A loop histidine sits at the meeting point of two binder loops on this patch of translation initiation factor 5A from Candidatus Altarchaeales, the target of the nanobody discussed here. The structures were modelled, and every effect on binding came from a calculation on the interface rather than an experiment.

Target sequence: MGSEIDYEEARNLKINRYVLIDDEACKVIAIDHSKPGKHGEAKYRVEGIGIFDDRRRSFIVPASHKVEVPIVDKNTAQVLNATKDTLQLMDMKTFEVFEIPKPTDIDVQSNTEVSYISAVGKRKIVPKQ

Starting nanobody: QVQLQESGGGLVQPGGSLRLSCAASGRISSTYAMGWFRQAPGKGREFVASIYWGSDSTDYTDSVKGRFTISRDNAKNTMYLQMNNLKPEDTATYYCARIRAIELVLSLATADHWGQGTQVTVSS

Predicted structure:
Amino acid sequence: MGSEIDYEEARNLKINRYVLIDDEACKVIAIDHSKPGKHGEAKYRVEGIGIFDDRRRSFIVPASHKVEVPIVDKNTAQVLNATKDTLQLMDMKTFEVFEIPKPTDIDVQSNTEVSYISAVGKRKIVPKQ
Amino acid sequence: QVQLQESGGGLVQPGGSLRLSCAASGRISSTYAMGWFRQAPGKGREFVASIYWGSDSTDYTDSVKGRFTISRDNAKNTMYLQMNNLKPEDTATYYCARIRAIELVLSLATADHWGQGTQVTVSS
């Protein structure tokens, strides 16, 4: 769950897809590239926002450079308990019980279903769609 | 934190060869590069060679082109510098570094982690 990665060439990344930057799962928000130099290939500048920490990150690498792409899963969970600082959730497919920090921007009630994403061993509640 | 450890330095005659190794204590993200820098007595630290950690794209300072070869083994988290046809002006402390790939040109300014250095002495 959430720890597998794939590899892609930098030139194949797309906006709104995911990439690991500095070992953090990031959503790609911008991609630019330069023309090839005399003896090199084009460089790709990629910017992303961390899925779990909202921090902006970037890198610039050759077009054929292999970057790591996290597997990002979206699932549903039932809220079993909500303490002051944590939520206890149960995944609705696997019935795995896990805890996450209580989000500050979403009001979450016990016995409701929530959507969450998982990647690189981390999980976060997201709005339903 | 990543820790970097160089090895393979020593005393060699002009025309000789050495192979430097830089072992990382943990994994290096593919969005980095690794590089070798050197510092001669009384001089500043200067770029020698670099390699992107997700490709075999390399770069070298002009004075070592054709004589030095940088390489990587990601499974061992290790970078190498094969130094051939060594000259007295190659005498320096050689440092490995992890380099943030955030600018078009990899340089001293984008290195964020350093090894302790290994001495290379080329005596005439």

With each chain numbered sequentially, that histidine is His65. It initially met binder Ser30 in CDR1 and Tyr52, Gly54 and Ser55 in CDR2. CDR1 also engaged the target's acidic Asp22, Asp23 and Glu68, while the CDR3 backbone hydrogen-bonded to target Ile60 and Lys43. Each variant was made from the best design so far, called the parent sequence.

## Variant 1: positions 31, 53 and 103

Thr31 to Tyr, Trp53 to His and Glu103 to Arg together were predicted to diminish binding greatly. In CDR1, Tyr31 lay against target Ile21, Asp22 and Phe59 but lost threonine's hydrogen bond to the Asp22 backbone, and binder Tyr32 stopped packing against Asp22. The other replacements stayed peripheral. Crowding by the new ring is plausible, though it was not isolated.

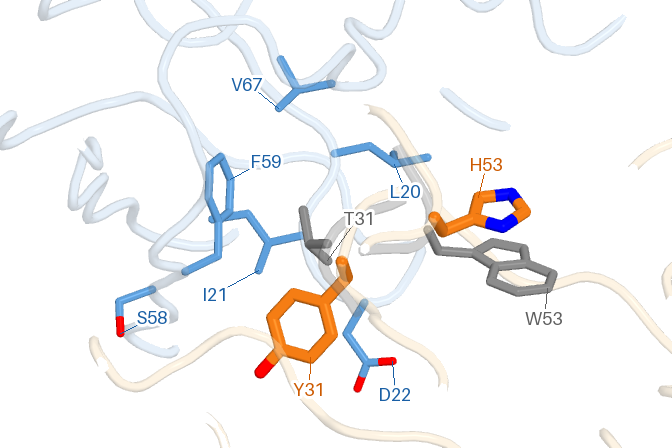
Thr31 to Tyr and Trp53 to His, with old side chains gray, new ones orange, and target residues including Ile21, Asp22 and Phe59 blue. In every panel, a dashed line is a polar contact in that particular model; some don't hold up in repeat predictions, and the text doesn't count them.

## Variant 2: position 52

With Tyr52 to Phe in CDR2, the nanobody was predicted to bind worse. The ring still touched target Lys43, Val61, Pro62 and His65. Binder Ser55 gained a hydrogen bond to His65, but Gly54 lost its own, and Thr31 lost its bond to target Asp22. The hydroxyl may help position these loops.

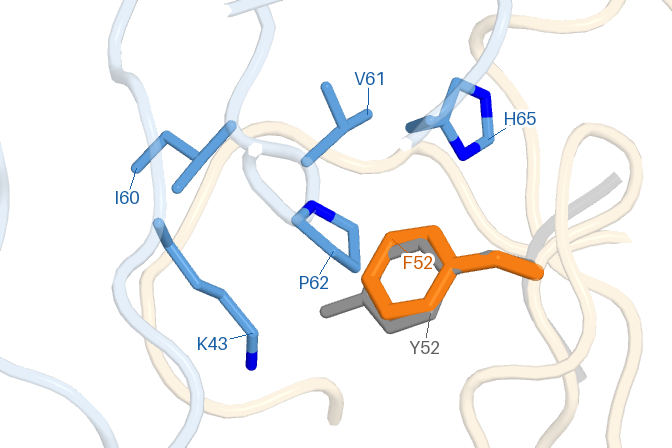
Tyr52 to Phe beside target Lys43, Val61, Pro62 and His65.

## Variant 3: position 101

Ala101 to Asp in CDR3 was predicted to diminish binding sharply. Alanine had made a backbone-to-backbone hydrogen bond with target Ile60, whereas the variant could not be placed reliably. A carboxylate probably suits this hydrophobic strand poorly.

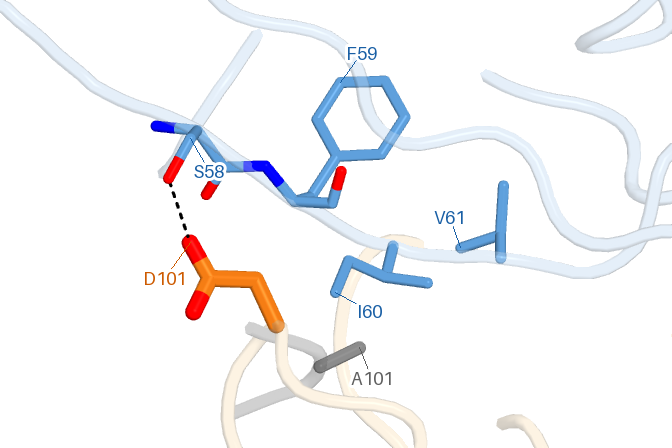
Ala101 to Asp beside target Phe59, Ile60 and Val61.

## Variant 4: positions 30, 32 and 52

Combining Ser30 to Tyr, Tyr32 to Ala and Tyr52 to Lys gave a variant predicted to bind far worse. It removed the rings resting on target Asp22 and around Pro62, but no dependable complex emerged to show which replacement mattered.

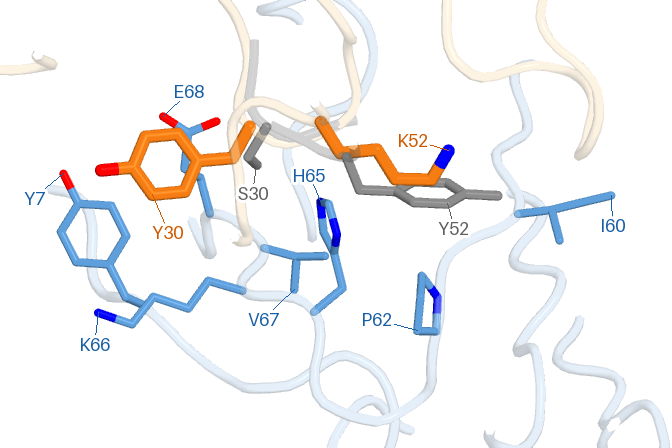
Ser30 to Tyr and Tyr52 to Lys, with target Tyr7, Pro62, His65 and Glu68.

## Variant 5: position 31

Thr31 to Asn left predicted binding essentially unchanged. Asparagine kept the contact with target Phe59 but not the bond to the Asp22 backbone. A new hydrogen bond from binder Ser29 to target Asp23 may have compensated. The parent sequence kept threonine.

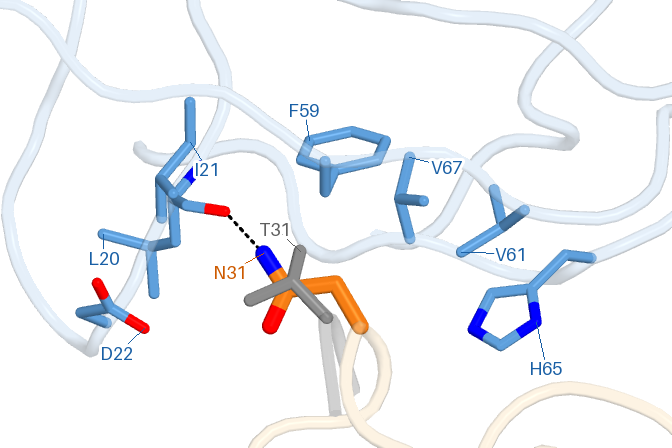
Thr31 to Asn near target Ile21, Asp22 and Phe59.

## Variant 6: positions 29, 52 and 55

Ser29 to Tyr, Tyr52 to Ile and Ser55 to Gly were jointly predicted to diminish binding severely. Ser29 had only grazed the acidic patch, while Tyr52 and Ser55 had leaned on target His65. Losing that packing could be responsible, although the variant's placement was too uncertain to tell.

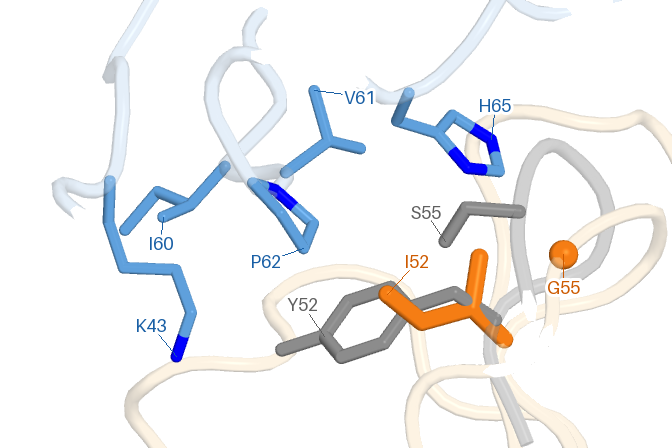
Tyr52 to Ile and Ser55 to Gly near target Val61, Pro62 and His65.

## Variant 7: position 101

After Ala101 to Pro, the nanobody was predicted to bind about as well as before. Proline preserved the backbone bond to target Ile60 and added packing against Val61. Elsewhere, gains and losses seemingly balanced: binder Arg100 formed a salt bridge with target Asp22, for example, while binder Arg27 lost its bridge to Asp23. Proline was not carried forward.

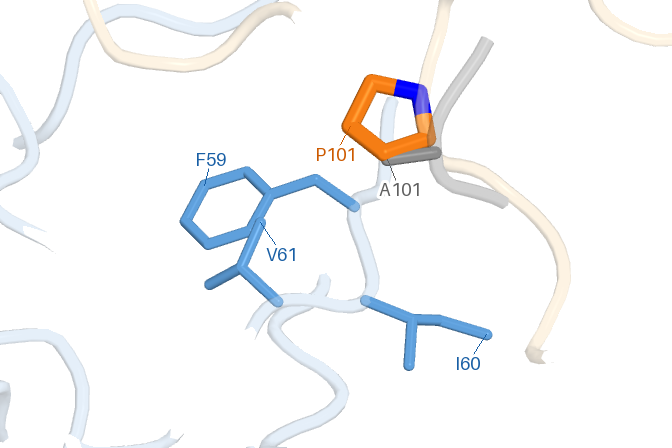
Ala101 to Pro beside target Phe59, Ile60 and Val61.

## Variant 8: position 52

On its own, Tyr52 to Ile was predicted to diminish binding greatly, and no trustworthy binding mode was found. A branched aliphatic side chain apparently could not substitute for a flat ring across target Val61, Pro62 and His65. This replacement alone could therefore account for variant 6.

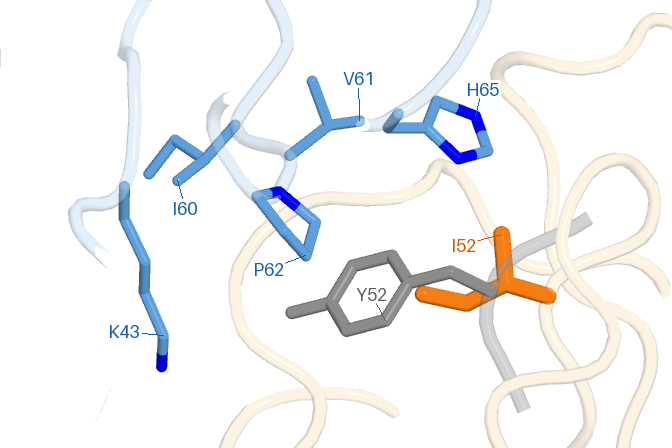
Tyr52 to Ile beside target Lys43, Val61, Pro62 and His65.

## Variant 9: position 30

Ser30 to Arg in CDR1 was predicted to boost binding. Serine's hydrogen bond to target Glu68 disappeared, but arginine kept the packing there and the backbone bond to His65, and also reached target Tyr7. The longer side chain probably helped by covering that aromatic surface. This became the parent sequence.

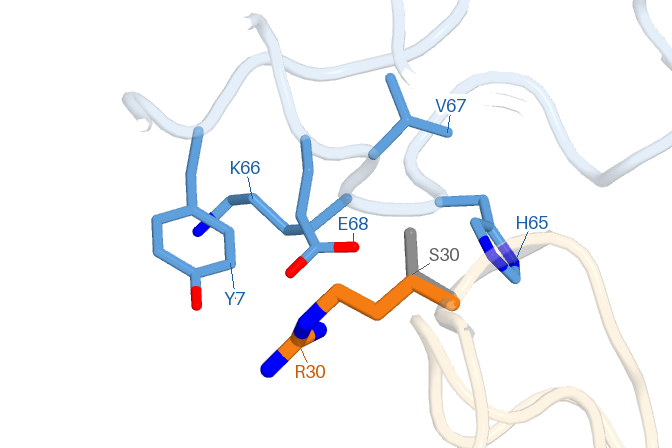
Ser30 to Arg among target Tyr7, His65 and Glu68.

## Variant 10: positions 29, 30 and 55

The variant carrying Ser29 to His, Arg30 to Tyr and Ser55 to Thr was predicted to bind much worse. His29 added contacts with target Asp23 and Glu68, Tyr30 added target Lys66, and Thr55 stayed against His65. Binder Thr31 lost its bond to Asp22, but that loss had been tolerated before, so the contacts do not explain the drop.

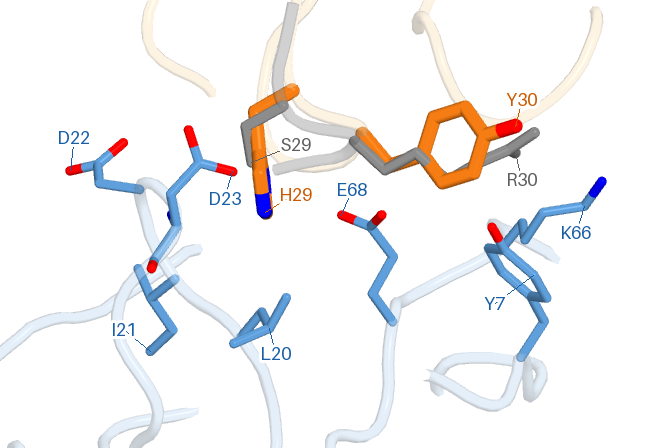
Arg30 to Tyr and Ser29 to His, with target Tyr7, Asp22, Asp23 and Glu68.

## Variant 11: position 101

Ala101 to Pro, now alongside Arg30, was predicted to diminish binding. The bond to target Ile60 survived and the salt bridge from binder Arg100 reappeared, but proline gained no Val61 packing. Binder Thr31 and Leu104 lost their hydrogen bonds to target Asp22 and Lys43, respectively, suggesting a less even trade.

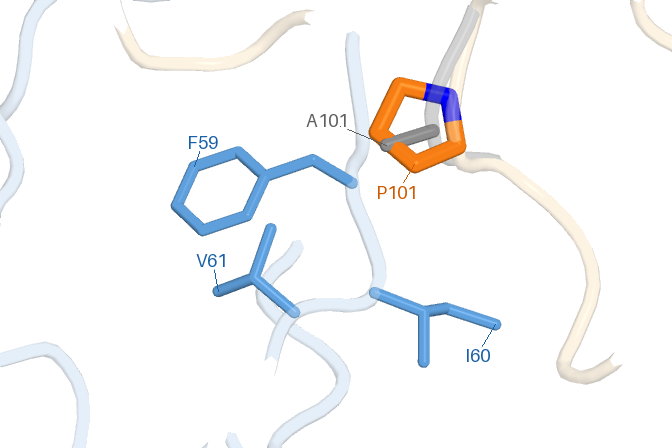
Ala101 to Pro next to target Phe59, Ile60 and Val61.

## Variant 12: positions 30, 31 and 52

With Arg30 to Thr, Thr31 to Ile and Tyr52 to Pro, the nanobody was predicted to bind far worse. It had no reliable docked structure. The long side chain reaching target Tyr7, the hydroxyl near Asp22 and the ring over Pro62 were all removed, and any could have contributed.

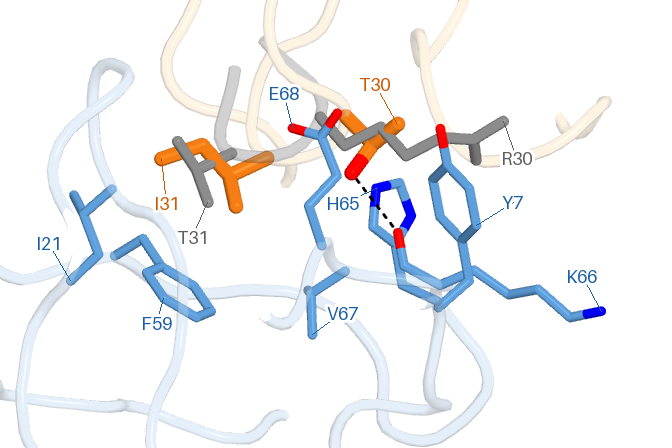
Arg30 to Thr and Thr31 to Ile, with target Tyr7, Ile21, Phe59 and Glu68.

## Variant 13: positions 27, 30 and 103

Arg27 to His, Arg30 to Tyr and Glu103 to Thr together were predicted to boost binding. In CDR1, His27 made hydrogen bonds to target Asp23 and Glu68 in place of salt bridges. Tyr30 retained arginine's contacts, adding packing against target Lys66 and a bond from its own backbone to Glu68. Binder Thr31 also settled against target Ile21, while Thr103 in CDR3 remained marginal.

A closer CDR1 fit seems likely, but no single replacement can be credited, particularly as Tyr30 also appeared in variant 10. All three entered the parent sequence.

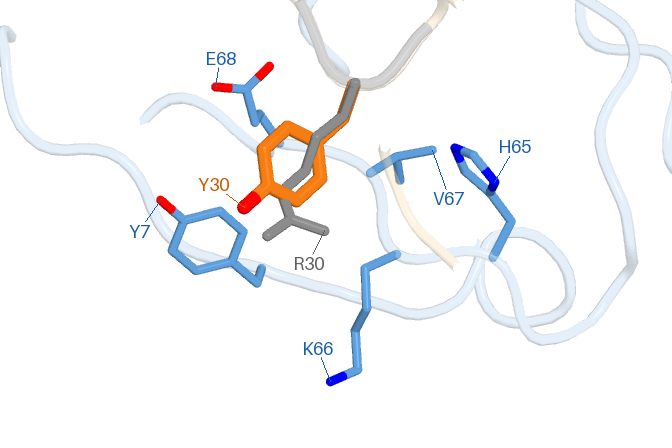
Arg30 to Tyr among target Tyr7, His65, Lys66 and Glu68.

## Variant 14: position 27

His27 to Tyr was predicted to diminish binding steeply. Tyrosine bonded to target Glu68 but no longer to Asp23, and binder Thr31 lost its hold on target Ile21 and Asp22. The larger ring may have displaced CDR1, outweighing new polar contacts from binder Ser29 and Arg100.

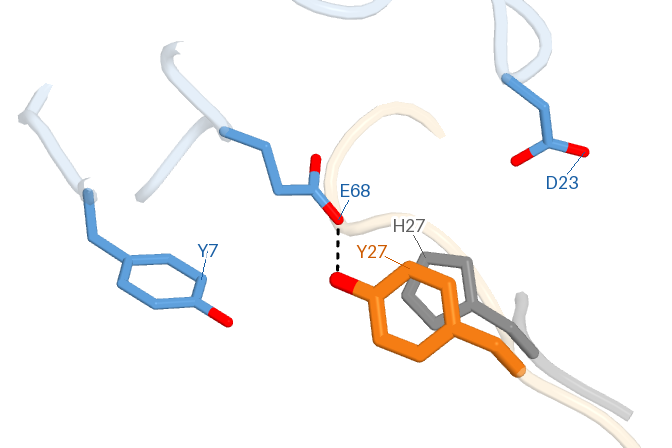
His27 to Tyr near target Tyr7, Asp23 and Glu68.

## Variant 15: position 101

In this parent sequence, Ala101 to Pro gave a variant predicted to bind far worse. Proline kept the bond to target Ile60 and touched Val61, as in variant 7. CDR1 contacts shifted, however: despite some gains, His27 lost target Asp23, Ser29 lost its packing against Asp22, and Thr31 left Ile21. Proline's cost may thus depend on how CDR1 is seated.

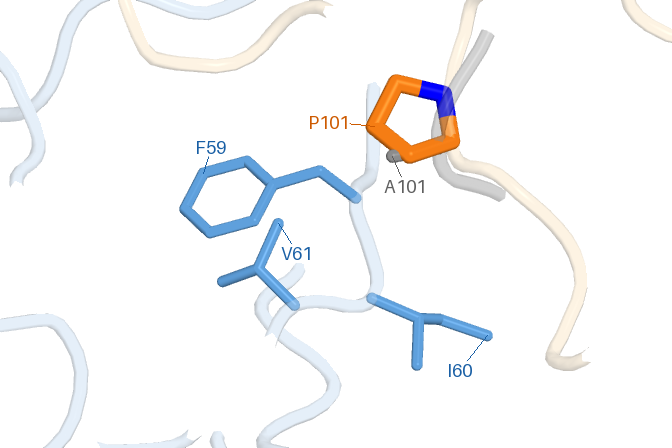
Ala101 to Pro alongside target Phe59, Ile60 and Val61.

## Variant 16: positions 31, 52 and 53

Thr31 to Phe, Tyr52 to Gln and Trp53 to His were predicted to diminish binding drastically. No credible complex was obtained. Added bulk near target Ile21 and Phe59 and loss of the ring beside His65 are both plausible causes.

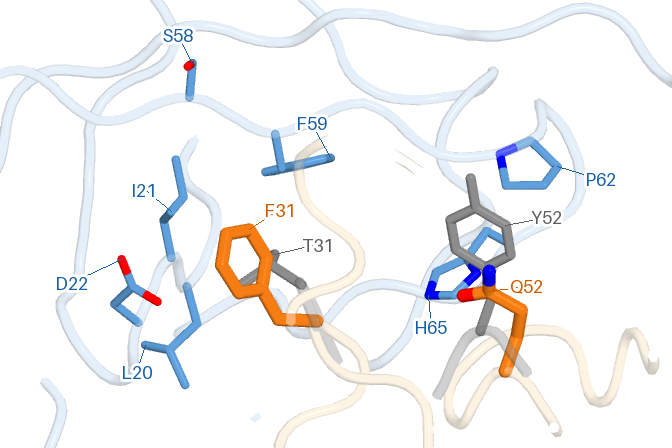
Thr31 to Phe and Tyr52 to Gln, with target Ile21, Phe59, Pro62 and His65.

## Variant 17: positions 52, 54 and 55

Changing Tyr52 to Phe, Gly54 to Glu and Ser55 to Asn produced a nanobody predicted to bind much worse. All three original residues had contacted target His65, and Gly54 had also paired with the Lys66 backbone. Glycine may permit a turn that glutamate disfavors, but the variant's uncertain placement left this unresolved.

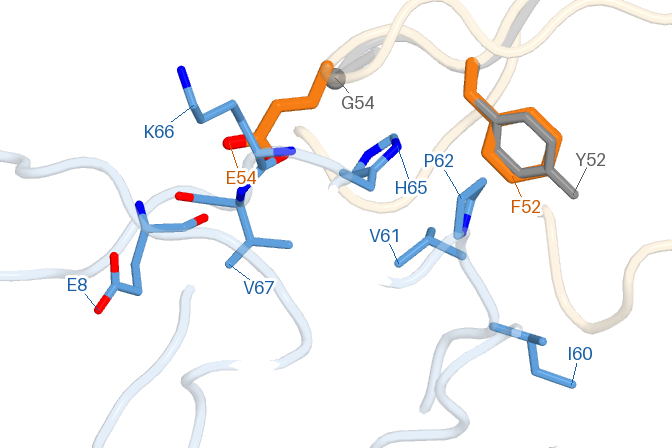
Tyr52 to Phe and Gly54 to Glu, overlaid on the parent's pose, with target Pro62, His65 and Lys66.

## The resulting design

Variant 13 was the best overall, differing from the start by Arg27 to His, Ser30 to Tyr and Glu103 to Thr. Its interface was predicted with confidence.

Final sequence: QVQLQESGGGLVQPGGSLRLSCAASGHISYTYAMGWFRQAPGKGREFVASIYWGSDSTDYTDSVKGRFTISRDNAKNTMYLQMNNLKPEDTATYYCARIRAITLVLSLATADHWGQGTQVTVSS

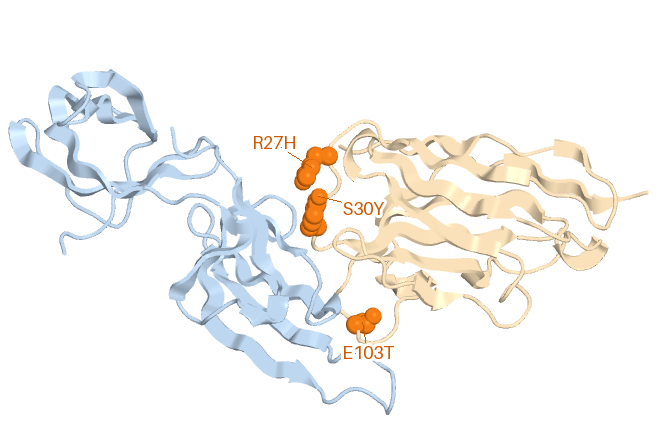
The final complex, with the target pale blue, the binder pale orange and side chains that differ from the start as orange spheres.

The predictions favor a CDR1 that combines polar contacts with packing. Histidine at 27 spanned target Asp23 and Glu68, and a large side chain at 30 reached target Tyr7, either arginine or tyrosine accompanied by His27 and Thr103. A small polar residue at 31 fitted against target Phe59, while binder Tyr32 engaged Asp22. In CDR2, they favor tyrosine at 52 over target Val61, Pro62 and His65, with Gly54 and Ser55 retained. In CDR3, they favor alanine at 101, its backbone paired with target Ile60.

They argue against removing the ring at 52, or placing tyrosine at 27 or aspartate at 101. Proline at 101 was neutral at best and grew costlier as the parent sequence improved. Bulky residues at 29 and 31 also look risky, although these were tried only in combinations.